# Substitutions in a minibinder against a DUF3887 domain-containing protein

The target is a DUF3887 domain-containing protein from Bacteroidales bacterium.

Target sequence: MKYILIGLFVTAIAFASCKNNTTEVAKTTDKITTINANTLADSLVYGIVTHASENIDPYENDRFKSFLQDKLISSIFEKLYEGRLKAYDFFSDKELSIKEIREIEKAKGFNRSKVGKVQFNEQWYFDKSGVLNKRVNSMTLGIESYSNQGSFTGYNALFTVKF

Starting binder sequence: NDEDLIRLASFFSAAQALFPDDPDAGIPLGPDDTIEELKERVERAMESMGEDSDAFDLLQALYDILSELEQ

Predicted starting complex, target first:
Amino acid sequence: MKYILIGLFVTAIAFASCKNNTTEVAKTTDKITTINANTLADSLVYGIVTHASENIDPYENDRFKSFLQDKLISSIFEKLYEGRLKAYDFFSDKELSIKEIREIEKAKGFNRSKVGKVQFNEQWYFDKSGVLNKRVNSMTLGIESYSNQGSFTGYNALFTVKF
Amino acid sequence: NDEDLIRLASFFSAAQALFPDDPDAGIPLGPDDTIEELKERVERAMESMGEDSDAFDLLQALYDILSELEQ
């Protein structure tokens, strides 16, 4: 019998989305309140390999073989083309047009089956009933990347979808 | 292993995020839930939404993984 462990988390690289504004420090009269003491994290970032080509990691592929690859990735692209979901460039955070998304799919060597990693950004909090709630803020799709010699080099960010 | 359980919880969250108009696609997770309890919730959600729901196949896949983890 296995339980879901809440206290374990994947340490995330949180620096990439940081805007370094000169923030004026506001003087606040701080009556410390715990009104939102139930919030565990505003932005937990972790990546999950959802599919790996057999040559990359057969062990990872066996655990989650085809589980979310076909259904998750297809659902994301369908919602993007329907206009029910918006995609953003990972580095610039600029929204991608439907035309730009089509160009990504038409690129030589692209195949939806090569989208094998999803990076989640989530908010975790307890509601008033004590139930853990996880809210997905965004998902970043990672596509398999290969060297000129055909060696797997990791996952490259394709785009981010926000909820 | 514990990493697989965390990954599974993230896939439940993804199902909820992708199908916000289907209330049965959001499967609650409690701190003391067992795999058997989660399987029962997924099965009830699948029965309630029906095979025509866009979310059905995703929940079916989650149920199958839960069954593998129960072994």

Every structure and every effect on binding described here is computed, not measured.

## Step 1: R to Q at position 7, F to Q at position 11

Following R to Q at binder position 7 and F to Q at position 11, predicted binding is reduced. The first helix loses a positive charge and an aromatic ring, but neither design docks reliably, so no contact explains the decline. The starting design remains the running best.

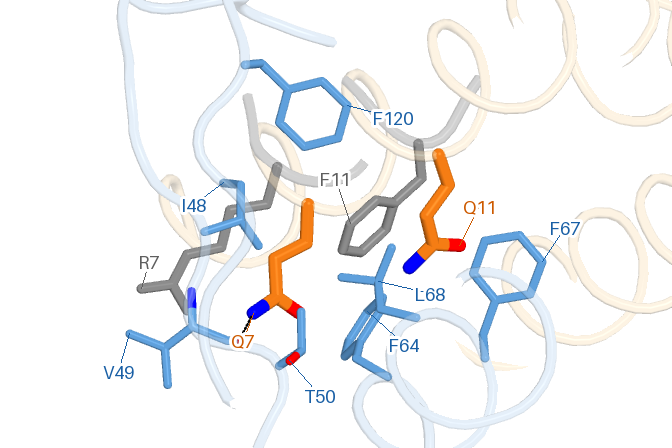
Glutamines at binder positions 7 and 11 with target I48, F64, F67 and F120, with old side chains gray, new ones orange and target residues blue. The close-ups each come from a single predicted structure, whose polar contacts are dashed; the discussion ignores those that don't recur across predictions.

## Step 2: N to Y at position 1

The variant with N to Y at position 1 is predicted to associate about as readily as the running best. An aromatic ring at the binder's N-terminus leaves the binding mode unresolved, and the substitution is not kept.

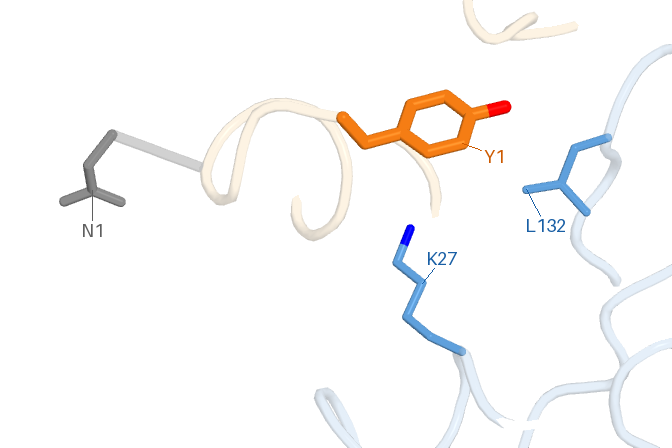
N to Y at position 1 with target K27 and L132, the old binder laid onto the new pose.

## Step 3: L to H at position 69

L to H at position 69 gives a predicted loss of affinity and is discarded. Histidine makes this site in the binder's third helix more polar, but with both poses uncertain, the cause is unknown.

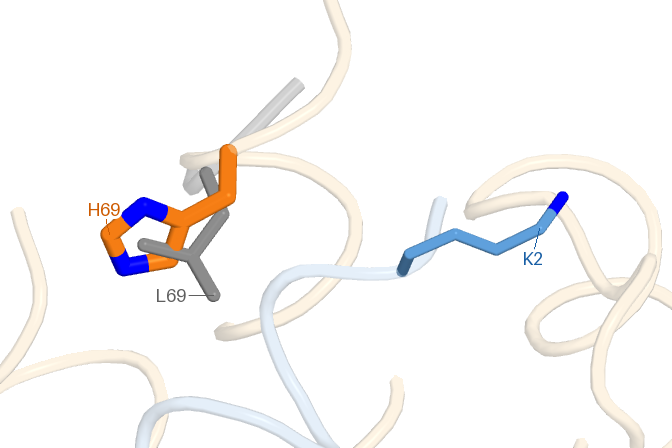
L to H at position 69 with target K2.

## Step 4: G to S at position 26, L to I at position 29

If G to S at position 26 and L to I at position 29 are introduced, binding is expected to improve. The complex now has a defined pose. Both residues lie in a binder loop: S26 makes no lasting contact, and I29 only grazes target F9, V10 and T11. Serine and β-branched isoleucine may restrict the loop's flexibility, though their contributions cannot be separated. The variant becomes the running best.

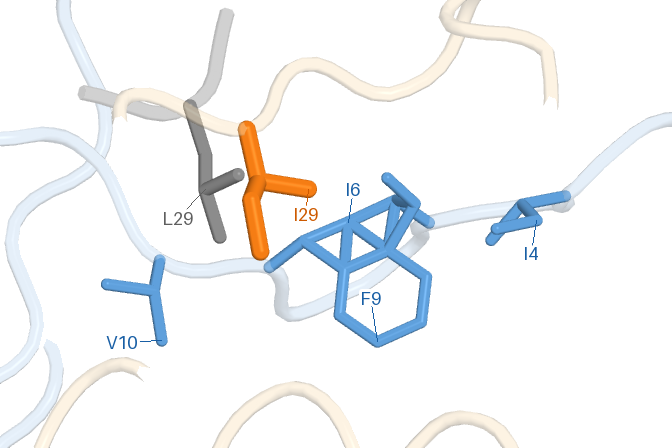
L to I at position 29 with target I4, I6, F9 and V10.

## Step 5: R to K at position 7

Due to R to K at position 7, the modelled interaction is reinforced. In the first helix, R7 rests against target I48 and F64 and hydrogen-bonds to the backbone of V49. K7 keeps the nonpolar contacts and trades that bond for a salt bridge with target E60.

The binder also shifts. Its F11 gains target F120 and its L38 gains target I4, while its L5, S10 and P31 lose target L5, Y46 and I6, respectively. The benefit may come from this reseating as much as from the salt bridge. K7 is carried forward.

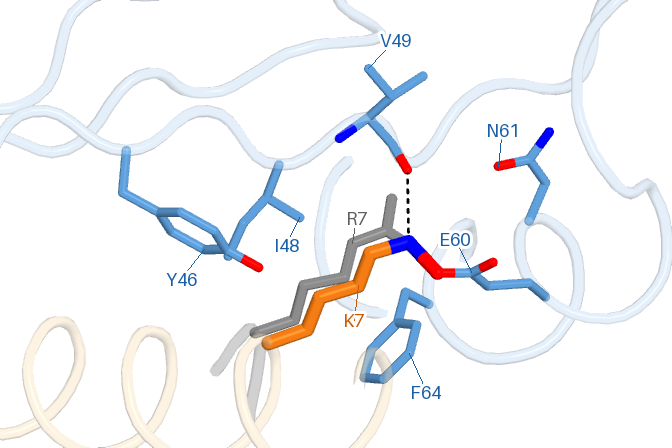
R to K at position 7 with target I48, V49, E60 and F64.

## Step 6: P to W at position 31

Following P to W at position 31, predicted binding is enhanced. This loop proline lies against target L5, whereas the tryptophan has no persistent partner in this model, so the effect is probably indirect. Binder K7 gains a salt bridge with target D62. In the third helix, A61 and I65 gain target K71 and F67, respectively, while D57 leaves K71. W31 joins the running best.

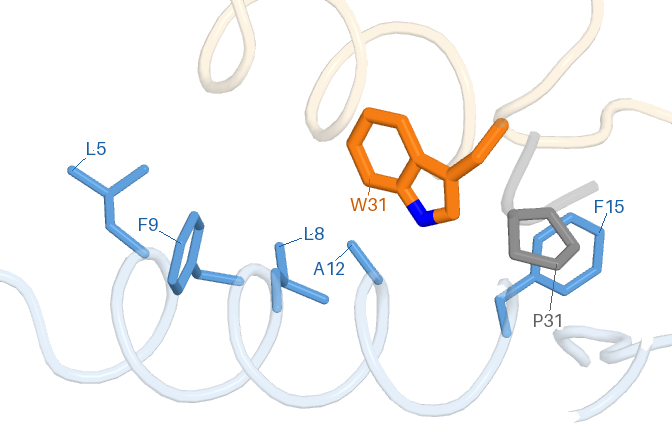
P to W at position 31 with target L5, L8, F9 and F15.

## Step 7: D to R at position 4

The variant with D to R at position 4 is predicted to associate far less readily than the running best. D4, in the binder's first helix, forms a salt bridge with target R63 and lies against F64. With arginine, the pose becomes uncertain, plausibly because repulsion replaces attraction to R63. D4 is retained.

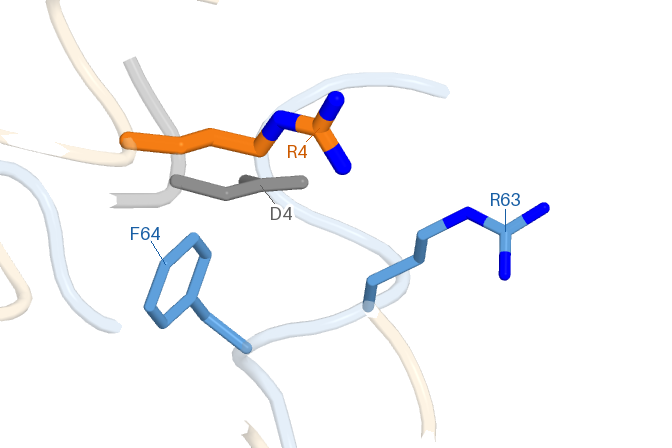
D to R at position 4 with target R63 and F64.

## Step 8: F to L at position 19, L to F at position 58

F to L at position 19 with L to F at position 58 gives a large predicted loss of affinity. In the running best, loop residue F19 contacts target K79, and L58 in the third helix contacts target F67 and K71. The variant has no reliable pose. Losing the ring at 19 or adding bulk at 58 could be responsible, and neither substitution is kept.

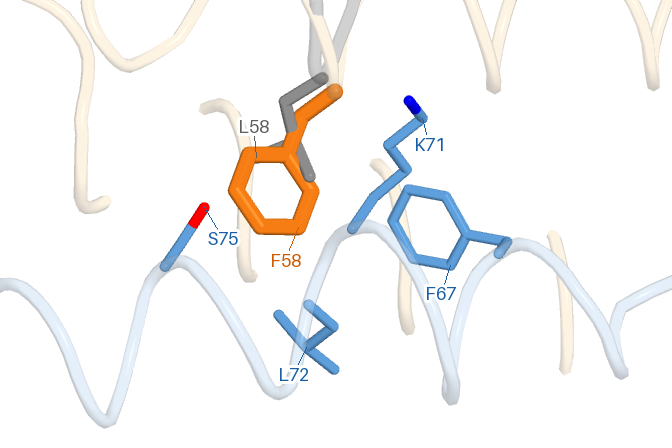
L to F at position 58 with target F67 and K71, the variant laid onto the earlier design's pose.

## Step 9: D to M at position 4

If D to M at position 4 is introduced, binding is expected to weaken sharply. Methionine keeps neither the salt bridge to target R63 nor the contact with F64. The binder moves, and although its I29 gains target L5, its K7, L8 and F11 lose target D62, F64 and I48, respectively. Since a neutral residue also fares badly, loss of the acid appears to matter even without repulsion. The substitution is dropped.

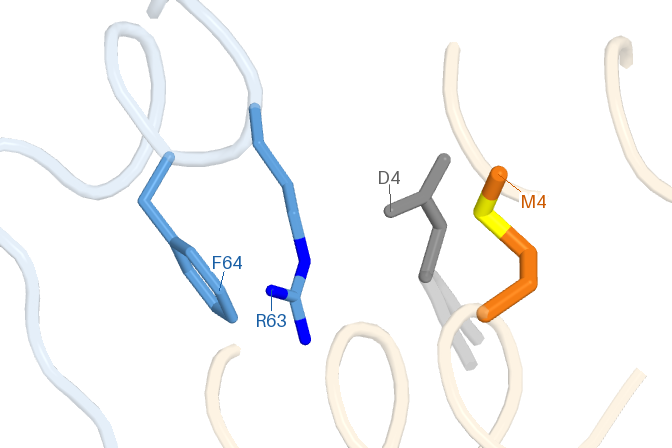
D to M at position 4 with target R63 and F64.

## Step 10: D to L at position 4

Due to D to L at position 4, the modelled interaction is severely undermined, and no dependable pose remains. Leucine could in principle suit target F64, but it cannot pair with R63. This again suggests that charge matters more here than hydrophobic surface, and D4 stays.

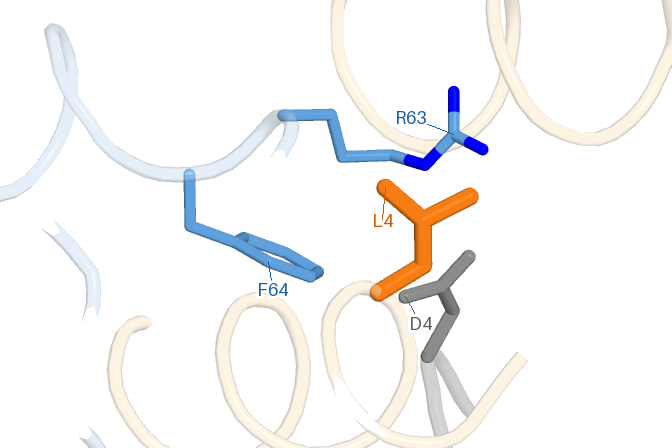
D to L at position 4 with target R63 and F64, the variant laid onto the earlier design's pose.

## Step 11: F to I at position 11, I to V at position 65

Following F to I at position 11 and I to V at position 65, predicted binding is greatly reduced. From the first helix, F11 reaches target I48, F64, F67, L72 and F120. Isoleucine keeps F64 and F67 and gains L68, but loses the rest. In the third helix, V65 keeps target F64 and F67 but lacks I65's contact with R63.

The pose shifts, separating binder D4 from target F64 and binder A14 from target F120. The smaller side chains probably underfill this largely hydrophobic surface, though neither is tested alone. Both are discarded.

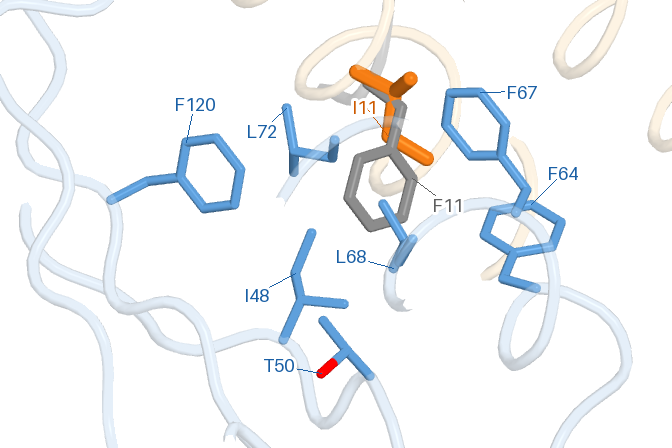
F to I at position 11 with target I48, F64, F67, L72 and F120.

## Step 12: F to W at position 19, D to Y at position 32

The variant with F to W at position 19 and D to Y at position 32 is predicted to associate far less readily. W19 keeps target K79 and adds S75, while loop position 32 has no stable contact before or after.

The binder is displaced, however. Its I6 and I29 engage target K134, but D4 and F11 lose target F64, K7 loses target D62, and D54 approaches the like-charged target E78. These changes probably outweigh the added contacts, whichever substitution drives them. The running best is unchanged.

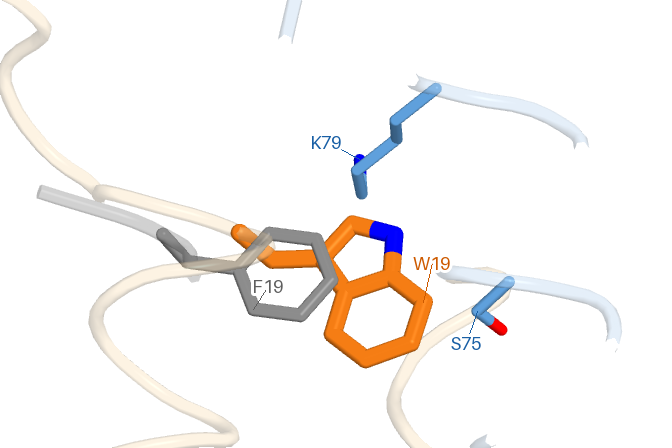
F to W at position 19 with target S75 and K79.

## Step 13: A to Y at position 14, L to F at position 58

A to Y at position 14 with L to F at position 58 gives a large predicted loss of affinity. A14, in the first helix, sits against target F120 and M139, where tyrosine may not fit. Phenylalanine may likewise crowd L58's partners, target F67 and K71. The variant cannot be placed reliably, and neither substitution can be singled out or is kept.

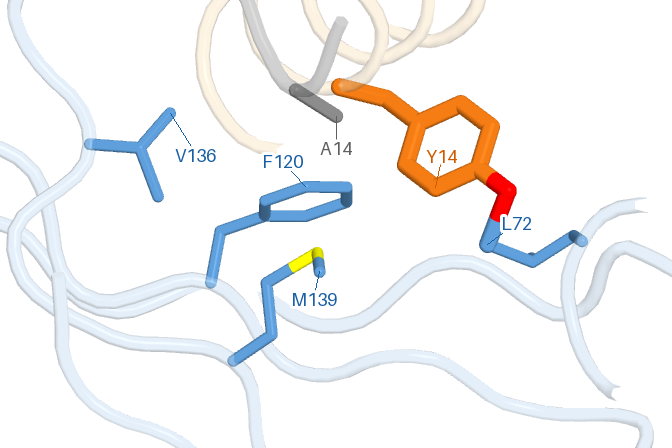
A to Y at position 14 with target L72, F120, V136 and M139.

## Step 14: I to Q at position 6, L to I at position 18

If I to Q at position 6 and L to I at position 18 are introduced, binding is expected to improve. Both lie in the first helix. I6 has no consistent contact, and Q6 just brushes target K134. I18 keeps L18's packing against target I76, K79 and F163, loses a backbone hydrogen bond to K79, and adds M139. Binder F19 also gains target S75.

A closer hydrophobic fit at 18 and a polar residue at the interface edge could each help. The pair enters the running best.

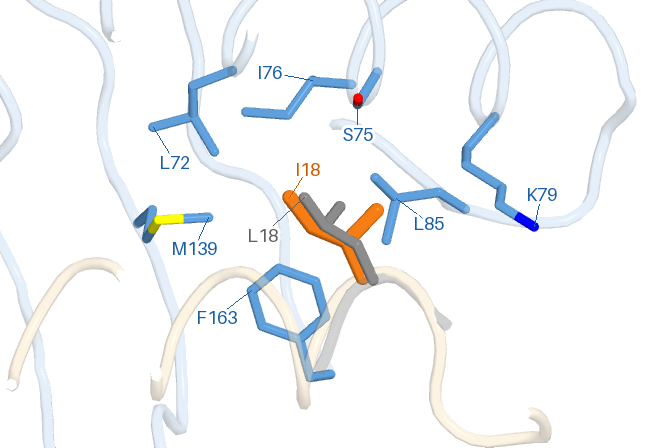
L to I at position 18 with target I76, K79, M139 and F163.

## Step 15: A to L at position 17, I to E at position 65

Due to A to L at position 17 and I to E at position 65, the modelled interaction is strongly undermined. In the first helix, L17 adds target V136 to alanine's contact with F163. E65 keeps target F64 but loses R63.

As the pose shifts, binder Q6 hydrogen-bonds to target K134, F11 trades target F64 for T50, and L5 and I18 lose target I4 and M139, respectively. Extra bulk at 17 or charge at 65 could disturb the packing. Neither is carried forward.

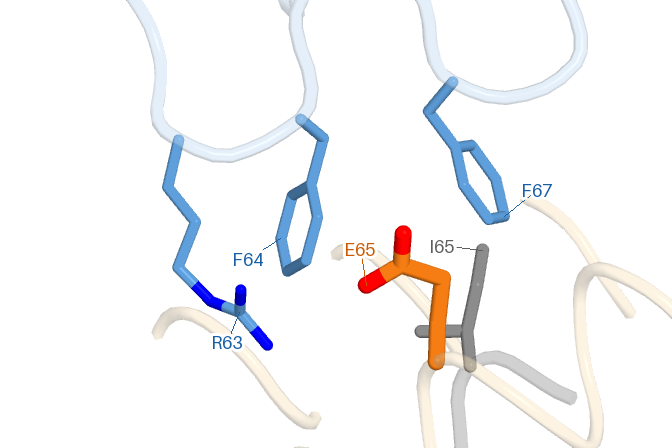
I to E at position 65 with target R63, F64 and F67.

## Step 16: I to E at position 65

Following I to E at position 65 alone, predicted binding is greatly reduced, so this substitution could account for the preceding decline. Glutamate forms no salt bridge with target R63 and instead lies against nonpolar F64 and L68, probably a poor setting for a charge. Binder E68 loses its own salt bridge to R63, and D4 and I18 lose target F64 and M139, respectively. I65 is retained.

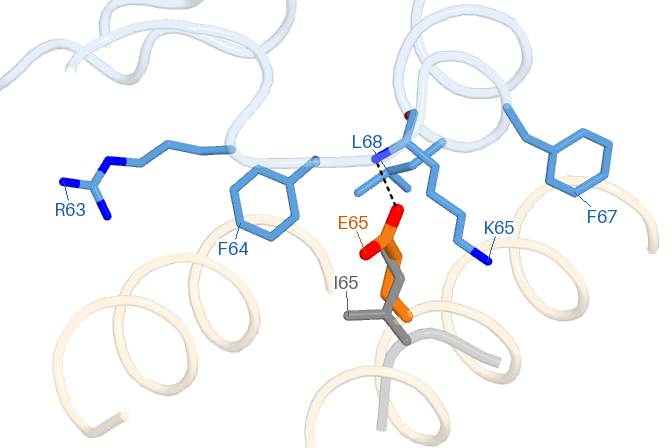
I to E at position 65 with target R63, F64, F67 and L68.

## Step 17: D to R at position 4, I to V at position 27

The variant with D to R at position 4 and I to V at position 27 is predicted to associate far less readily, and its pose is unresolved. Loop residue I27 has no regular target contact to lose. Arginine at 4 removes the acid that pairs with target R63 and already causes a large decline alone, making it the likely cause. Both are dropped.

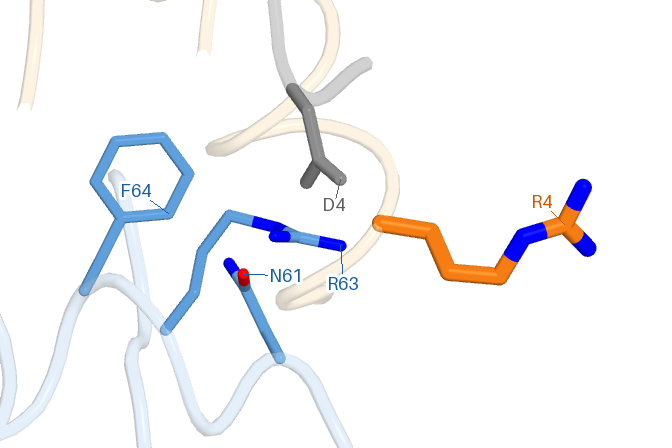
D to R at position 4 with target N61, R63 and F64, the variant laid onto the earlier design's pose.

## The overall best design

The design from step 14 is the overall best, carrying Q6, K7, I18, S26, I29 and W31. It is predicted to bind far better than the start, with a confidently modelled interface.

Final binder sequence: NDEDLQKLASFFSAAQAIFPDDPDASIPIGWDDTIEELKERVERAMESMGEDSDAFDLLQALYDILSELEQ

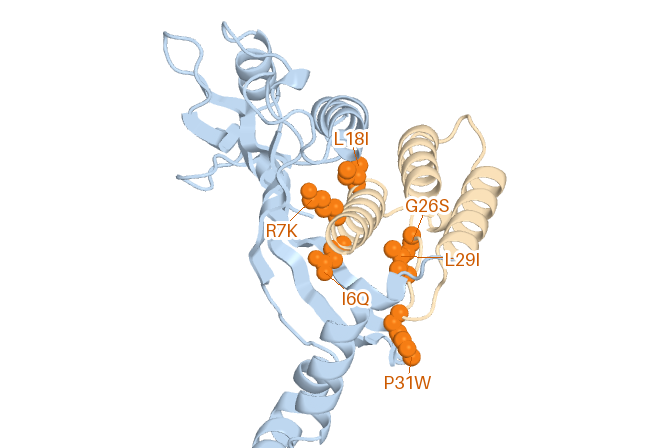
The final complex, with the target pale blue, the binder pale orange and side chains that differ from the start as orange spheres.

## What the predictions favor

The predictions favor a hydrophobic interface carried by the binder's first and third helices. An aromatic F11 spans target I48, F64, F67, L72 and F120, a small A14 fits against F120 and M139, and an aliphatic I18 reaches I76, K79, M139 and F163. Binder L58, A61, L62 and I65 supply nonpolar cover for target F64, F67 and K71. Binder I29, W31, I35 and L38 meet the target's N-terminal segment, with W31 contacting target L5 in the final model.

Polar contacts complete the interface. Position 4 favors an acid, which pairs with target R63, as does binder E68. Lysine is preferred to arginine at 7, where it finally lies against target I48 and F64 and hydrogen-bonds to the V49 backbone. Binder S10 hydrogen-bonds to target Y46 and K134.

The clearest things to avoid are basic or hydrophobic replacements for D4 and glutamate at 65. Smaller residues at 11 and 65, bulkier ones at 14 and 58, and replacements for F19 also appear unfavorable, but only in paired substitutions. Binder D54 remains near target E78 and E82, a possible repulsion that no step addresses.